Substitutions in a minibinder against a cyclic nucleotide-binding domain-containing protein

The target is a cyclic nucleotide-binding domain-containing protein from unclassified Armatimonadota.

Target sequence: MLYKQDHLRQSELFAELDERSLDVLAEYAENRHFVKGHLIVLEGATEVENLGLYVIISGGVEITRRMSDGSQFQLAVLGPGDCFGELSVIDGQPRSASAVAVEDTECLMLTAIDFREFLQISPKVAHNLLRVIVGRLRQTDEMIVD

Starting binder: SRFERLFGHYLKTGAIIVEIYTNFIGPLTREELKNEVRKDFKEYFGDKLTDEEIEEVVDATMELYDKEQQ

This is the structural model for those sequences.
Amino acid sequence: MLYKQDHLRQSELFAELDERSLDVLAEYAENRHFVKGHLIVLEGATEVENLGLYVIISGGVEITRRMSDGSQFQLAVLGPGDCFGELSVIDGQPRSASAVAVEDTECLMLTAIDFREFLQISPKVAHNLLRVIVGRLRQTDEMIVD
Amino acid sequence: SRFERLFGHYLKTGAIIVEIYTNFIGPLTREELKNEVRKDFKEYFGDKLTDEEIEEVVDATMELYDKEQQ
């Protein structure tokens, strides 16, 4: 049995936080369960009550974007410890991609308000967020073939 | 080209990066921001981009920052 703190510690976004910071995050984090095939995040969505980020505890999530020809392009397949939904939390813009559970999936969800508040008091999380975002640019570059 | 695709993708992400620096890491002077962006991109892309290409990303980031300060 792992506590919320242990799951948060496993993510790159909350890695290397001290115990007190993890305890605070765990207090705000909410468990969410998604059955296989469930649409967790819809590209283009702007609904405030669903605006948050997710950390995967178990299962898997596929991230896709709709191409101009109507086809779906797979950006990533995420597993335990990975996060998604973080970009909309930062810029307040519509969801940039869809997230679908590819198996029964458990997540911890943090609301945009709570996460932004935590970013204000934790430079470590802000730098971890930069690492995640910049790392995704690097991953996108590796997928591009000349 | 590959660089044009990466740069176009970066422009969308660049606005988010500027927001993180200015709202959650800062306050930074313009020169401090420029140096922090260069350091971070060198760390994450130094094995794939030339120093000249990194400077182009830094310059694009600073252009976005300057627009927000208007």

Every structure and binding outcome here comes from computation, with no laboratory measurement behind it.

What happens on changing the binder's arginine 5 to proline, glutamate 19 to proline, phenylalanine 41 to arginine and aspartate 47 to methionine? Arg5, Glu19 and Asp47 form salt bridges with target Asp146, Arg116 and Arg138, respectively, and Phe41 touches target Val134.

Prediction: Computed affinity is far lower, and no reliable complex emerges. The prolines probably disrupt the first helix, though any of the substitutions could contribute. The starting binder remains the parent sequence, which changes only when a candidate improves on it.

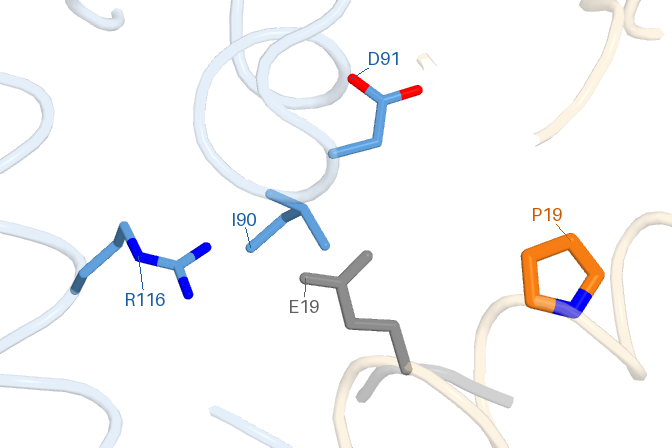
Glutamate 19 to proline is overlaid on the earlier pose near target Ile90, Asp91 and Arg116, with the old side chain gray, the new orange and the target blue. The close-ups each come from a single predicted structure, whose polar contacts are dashed; only those that persist from model to model count as bonds in the text.

Binder Thr13 rests against target Leu137. What does changing threonine 13 to isoleucine do?

Prediction: It is expected to help, and this candidate becomes the parent sequence. Ile13 reaches target Val134 as well as Leu137. Isoleucine branches like threonine but is wholly nonpolar, which likely suits this hydrophobic face of the target helix.

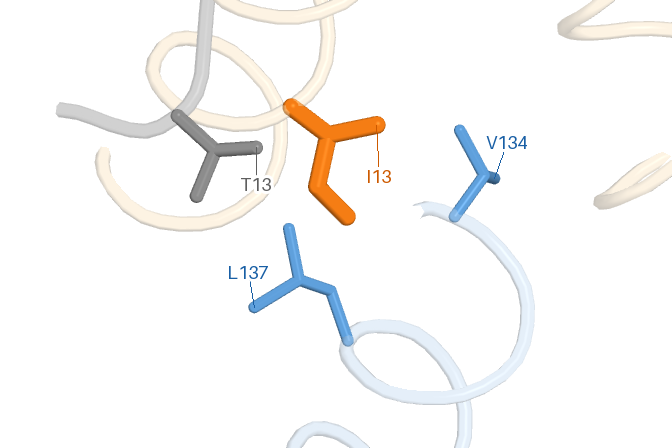
Threonine 13 to isoleucine appears beside target Val134 and Leu137, with the old binder overlaid on the new pose.

What about isoleucine 13 to leucine with phenylalanine 24 to methionine? Ile13 touches target Val134 and Leu137, while Phe24 lies against target Ile90, Arg116 and Leu119.

Prediction: Modelled affinity is lower. Leu13 keeps the same partners, but Met24 shifts to target Pro123 and Ala126. Either the lost aromatic packing or the altered branching could be responsible.

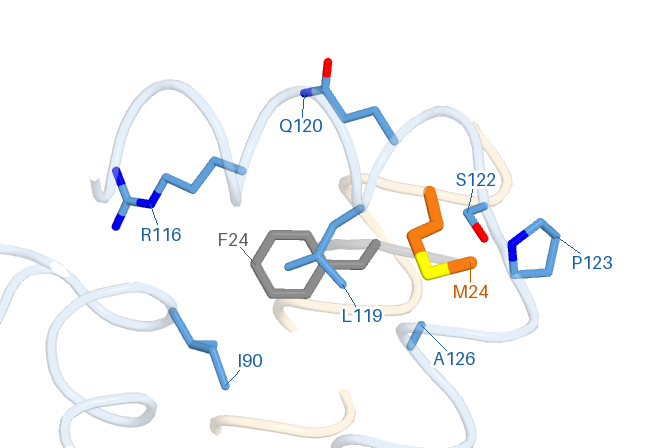
Phenylalanine 24 to methionine is shown among target Ile90, Arg116, Leu119, Pro123 and Ala126.

Binder Asp40, in the second helix, touches target Leu130, while binder Glu56, in the third, has no lasting target contact. How do aspartate 40 to tyrosine and glutamate 56 to lysine fare?

Prediction: Expected affinity is higher, and both enter the parent sequence. Tyr40 still meets target Leu130, and binder Lys56 finds no steady partner. A ring plausibly suits that leucine better than a carboxylate does, although the two substitutions are not tested apart.

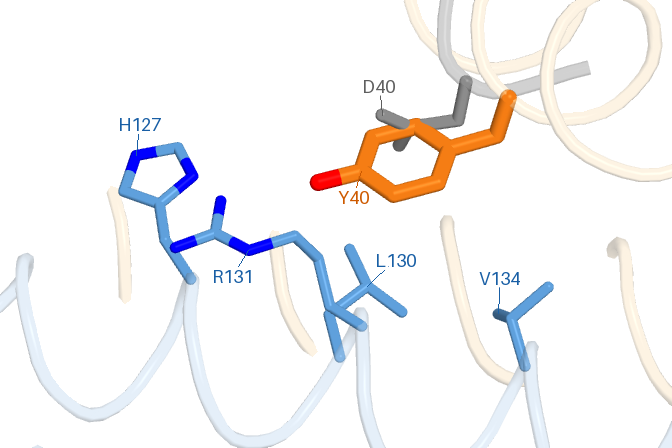
Aspartate 40 to tyrosine is shown with target His127, Leu130, Arg131 and Val134.

What follows from tyrosine 10 to glutamate and isoleucine 16 to glutamate? Tyr10 hydrogen-bonds to target Asp141, and Ile16 sits against target Leu87 and Ile133.

Prediction: The pair is expected to hurt badly, and the binder cannot be placed with confidence. One new negative charge would face an aspartate and the other a hydrophobic patch, both probably unfavorable.

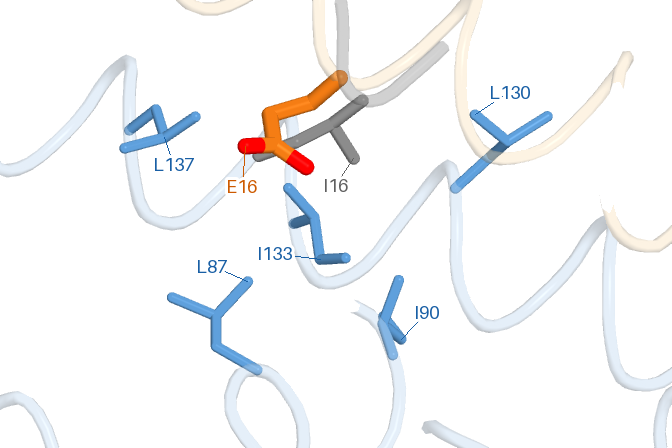
Isoleucine 16 to glutamate appears near target Leu87, Ile90 and Ile133.

How does a candidate with histidine 9 to tyrosine, lysine 12 to arginine, phenylalanine 24 to asparagine and phenylalanine 45 to glutamine compare? His9 touches target Leu137, Thr140 and Asp141, and Lys12 grazes target Leu87 and Asp91. Phe24 meets target Leu119 and Gln120, and Phe45 meets target Arg138.

Prediction: Computed affinity falls sharply, with no dependable pose. Trading two interface rings for polar amides is a plausible cause.

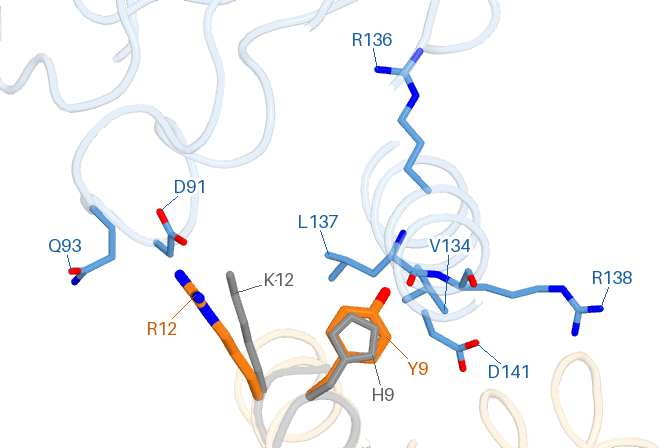
Histidine 9 to tyrosine and lysine 12 to arginine are overlaid on the earlier pose near target Asp91, Leu137 and Asp141.

Binder Ile13 lies against target Val134 and Leu137. What if the sole substitution is isoleucine 13 to phenylalanine?

Prediction: Modelled affinity is much lower. Phe13 touches the same residues, so its partners alone do not explain the drop. The ring may be too bulky for a site that accommodates isoleucine.

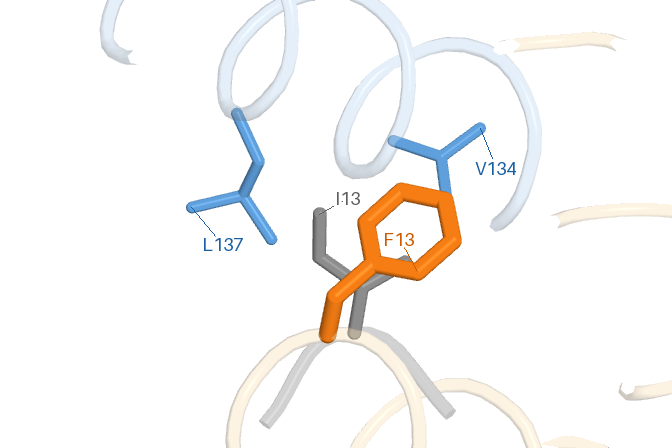
Isoleucine 13 to phenylalanine is shown against target Val134 and Leu137.

What comes of lysine 12 to aspartate, isoleucine 16 to threonine, asparagine 23 to histidine and lysine 48 to asparagine? Lys12 brushes target Leu87 and Asp91, and Ile16 touches target Leu87 and Ile133. Asn23 makes a backbone hydrogen bond to target Gln120, while Lys48, in a binder loop, pairs with target Asp141 and Glu142.

Prediction: Together they are expected to hurt greatly. His23 keeps the hydrogen bond, but Asp12 has no steady contact, Thr16 retains only target Ile133, and Asn48 merely grazes target Arg138. Lost salt bridges and thinner hydrophobic packing may both matter.

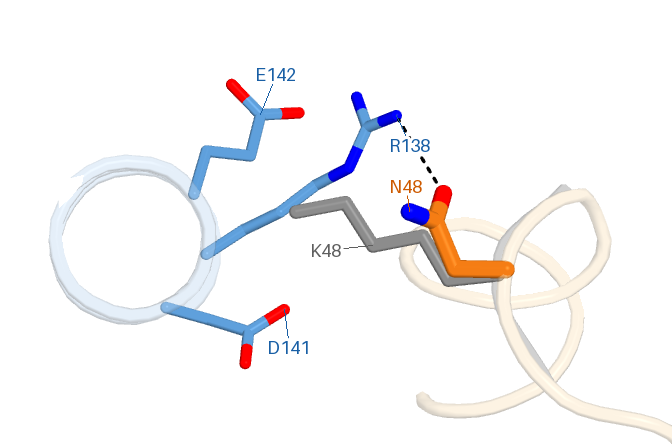
Lysine 48 to asparagine appears with target Arg138, Asp141 and Glu142.

What is the effect of glutamate 19 to tryptophan, isoleucine 20 to tyrosine, tyrosine 21 to leucine and isoleucine 25 to methionine? Glu19 skims target Ile90 and Asp91. The other three together cover target Ile90, Ala126, His127, Leu129 and Leu130.

Prediction: Expected affinity is far lower. Trp19 reaches target Ile90 and Leu119, and Tyr20 meets target Ala126, His127 and Leu130, but binder Leu21 and Met25 lose steady contact. The large new rings may hold their neighbors off the surface.

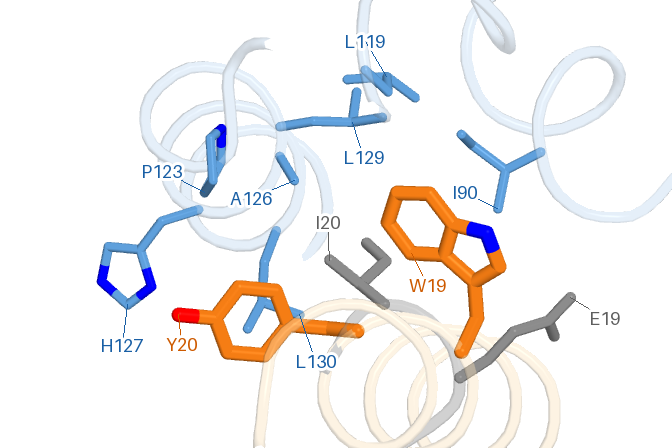
Isoleucine 20 to tyrosine and glutamate 19 to tryptophan are shown near target Ile90, Leu119, Ala126 and Leu130.

Binder Arg5 and Leu6 lie by target Asp146 and Ile144. Binder Asp47 pairs with target Arg138, and binder Lys48 with target Asp141 and Glu142. How do arginine 5 to lysine, leucine 6 to tyrosine, aspartate 47 to leucine and lysine 48 to glycine fare?

Prediction: Computed affinity drops steeply. Tyr6 touches target Val145, while the other new residues make no lasting contact. Removing the loop's salt bridges probably contributes.

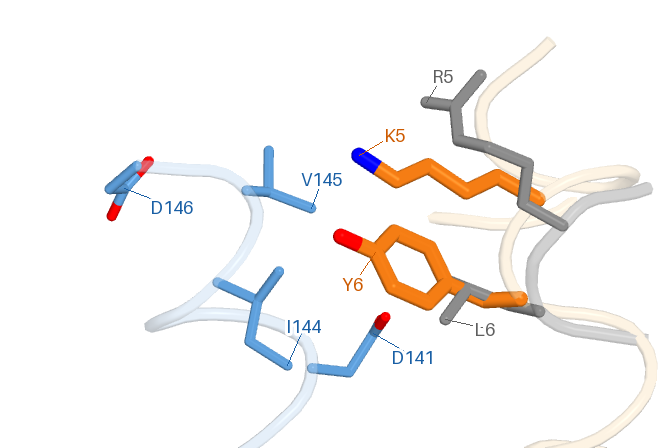
Leucine 6 to tyrosine and arginine 5 to lysine appear beside target Asp141, Ile144, Val145 and Asp146.

What about tyrosine 21 to glycine with isoleucine 25 to arginine? Tyr21 rests on target His127 and Leu130, and Ile25 on target Ala126 and His127.

Prediction: This candidate is expected to hurt. Neither new residue holds a target contact, suggesting that the packing around target His127 is useful. Glycine may also loosen the helix.

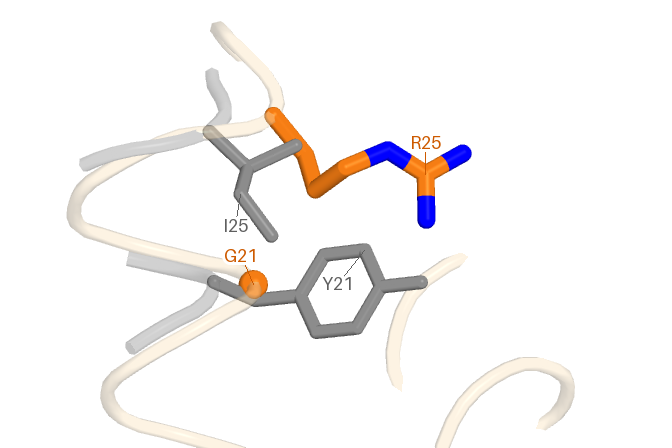
Isoleucine 25 to arginine and tyrosine 21 to glycine are shown with the old binder overlaid on the new pose.

Binder Ile25 touches target Ala126 and His127, and binder Tyr40 touches target Leu130. What do isoleucine 25 to methionine and tyrosine 40 to phenylalanine do?

Prediction: Modelled affinity is lower. Both positions keep their partners, and Phe40 adds target Val134, so the local contacts offer no clear explanation. Losses elsewhere, such as binder Tyr21 leaving target His127, might matter.

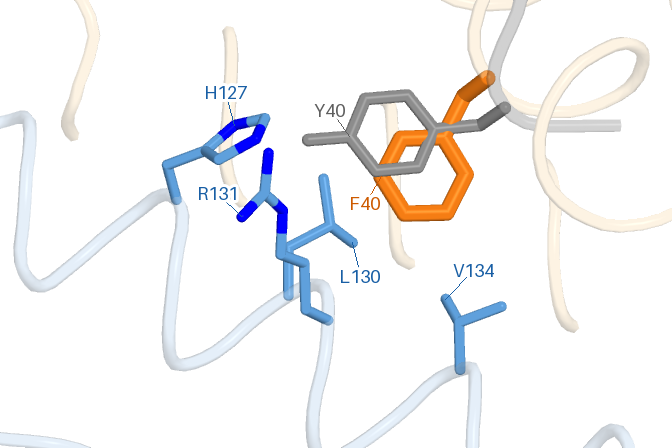
Tyrosine 40 to phenylalanine is shown with target His127, Leu130, Arg131 and Val134.

What results from leucine 6 to arginine, histidine 9 to phenylalanine, isoleucine 20 to valine and phenylalanine 45 to tryptophan? Leu6 touches target Ile144, and His9 hydrogen-bonds to the backbone of target Leu137. Ile20 covers target Ile90, Ala126, Leu129 and Leu130, and Phe45 meets target Arg138.

Prediction: The set is expected to help, and all four join the parent sequence. Arg6 forms a salt bridge with target Asp141, Phe9 lies against target Leu137 and Asp141, and Val20 retains target Ala126 and Leu130. Trp45 spans target Val134, Leu137 and Arg138 and hydrogen-bonds to Asp141. The new bonds to that aspartate may outweigh the packing valine gives up, but no single substitution can be credited.

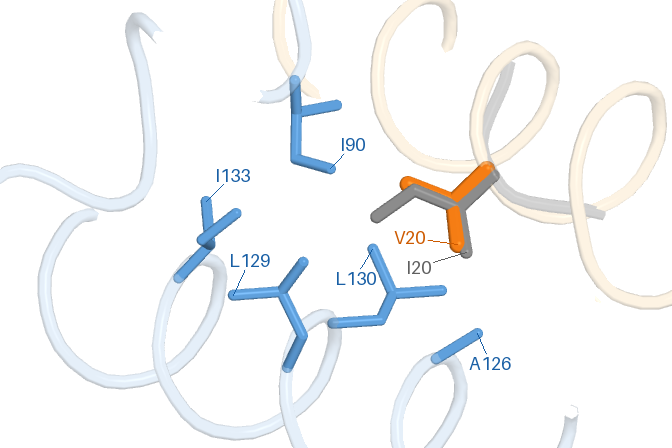
Isoleucine 20 to valine appears among target Ile90, Ala126, Leu129 and Leu130.

Binder Tyr21 lies across target His127 and Leu130. How does tyrosine 21 to arginine compare?

Prediction: Expected affinity is far lower, and the binder has no trustworthy placement. A flexible, charged side chain probably cannot replace the ring's packing, consistent with the poorer candidates that carry leucine or glycine here.

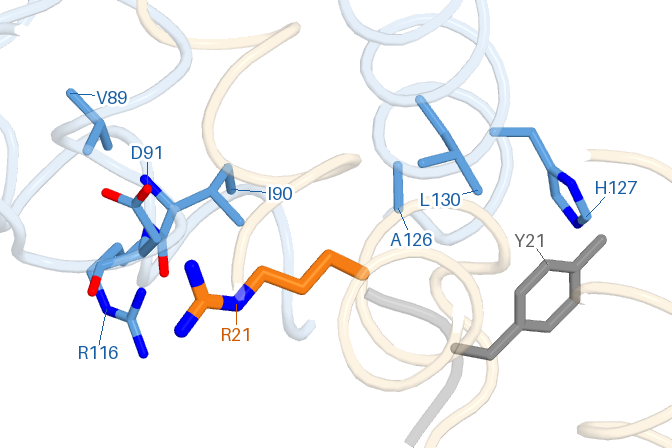
Tyrosine 21 to arginine is overlaid on the earlier pose near target Ala126, His127 and Leu130.

What does asparagine 23 to histidine do alone? Asn23 hydrogen-bonds through its backbone to target Gln120.

Prediction: Computed affinity is essentially unchanged, and the parent sequence keeps asparagine. His23 makes the same bond, presumably because a backbone interaction depends little on the side chain.

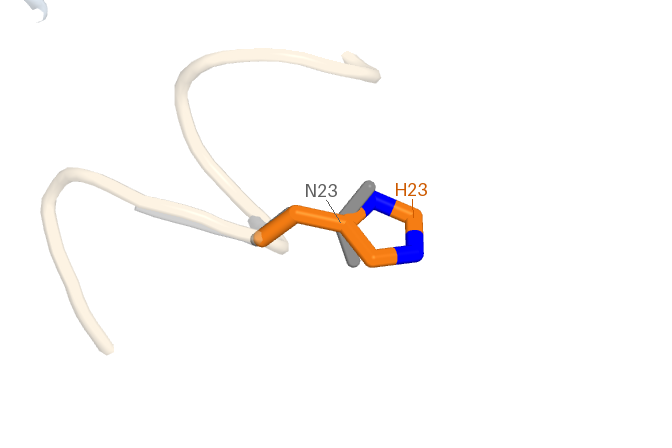
Asparagine 23 to histidine is shown with no target residue near enough to draw.

What follows from arginine 2 to valine and tryptophan 45 to glutamate? Arg2 forms a salt bridge with target Asp141 and hydrogen-bonds to the target backbone at Asp141 and Ile144. Trp45 also bonds to that aspartate and covers target Val134, Leu137 and Arg138.

Prediction: The pair is expected to hurt severely. Val2 loses contact, while Glu45 gains a salt bridge with target Arg138. That charge pair apparently cannot repay the lost packing and bonds.

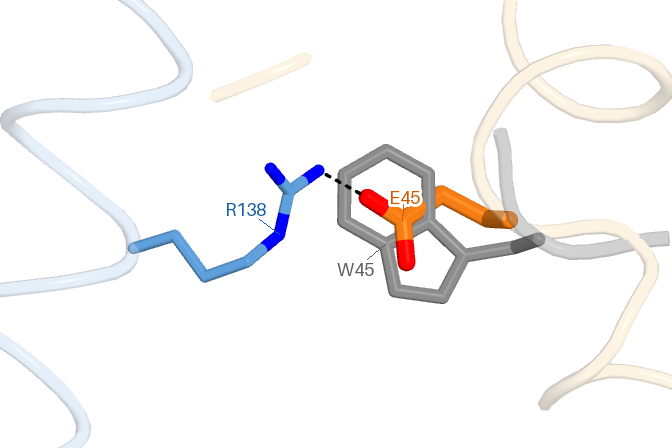
Tryptophan 45 to glutamate appears beside target Arg138, with the old binder overlaid on the new pose.

How do isoleucine 17 to lysine, glutamate 19 to leucine, phenylalanine 24 to tyrosine and tyrosine 40 to asparagine fare? Ile17 and Tyr40 both touch target Leu130, Glu19 grazes target Ile90 and Asp91, and Phe24 meets target Leu119 and Gln120.

Prediction: Modelled affinity is much lower, with no convincing complex. Placing a charge and a polar amide beside target Leu130 is a likely cause, though it is not isolated.

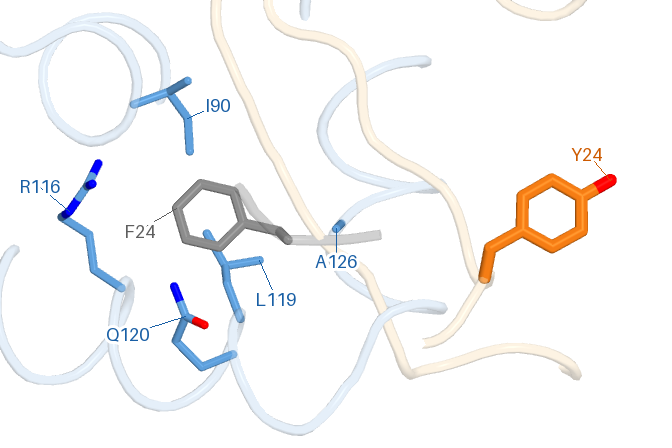
Phenylalanine 24 to tyrosine is overlaid on the earlier pose near target Arg116, Leu119 and Gln120.

The best design carries Arg6, Phe9, Ile13, Val20, Tyr40, Trp45 and Lys56. Its interface is confidently modelled, and its predicted affinity is far higher than the starting binder's.

Final binder: SRFERRFGFYLKIGAIIVEVYTNFIGPLTREELKNEVRKYFKEYWGDKLTDEEIEKVVDATMELYDKEQQ

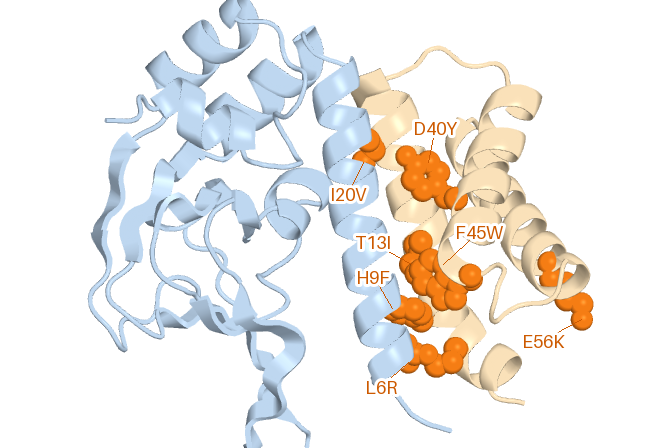
The whole complex shows the target in pale blue and the binder in pale orange, with side chains that differ from the start as orange spheres.

The predictions favor a nonpolar binder face along target Ala126, Leu130, Val134 and Leu137. On the binder, that means aliphatic side chains at 13, 16, 17, 20 and 25, flanked by rings at 9, 21, 24, 40 and 45. Single substitutions support Ile13 and Tyr21, while the other preferences rest on combined changes. At the charged end, the favored design offers Arg2, Arg6, Tyr10 and Trp45 to target Asp141, Arg5 to target Asp146, and Asp47 to target Arg138.

The predictions disfavor phenylalanine at binder position 13 and arginine at 21. Less directly, they argue against prolines in the first helix, charged or small polar residues on the hydrophobic face, crowding at 19 and 20, and stripping the charges from loop positions 47 and 48.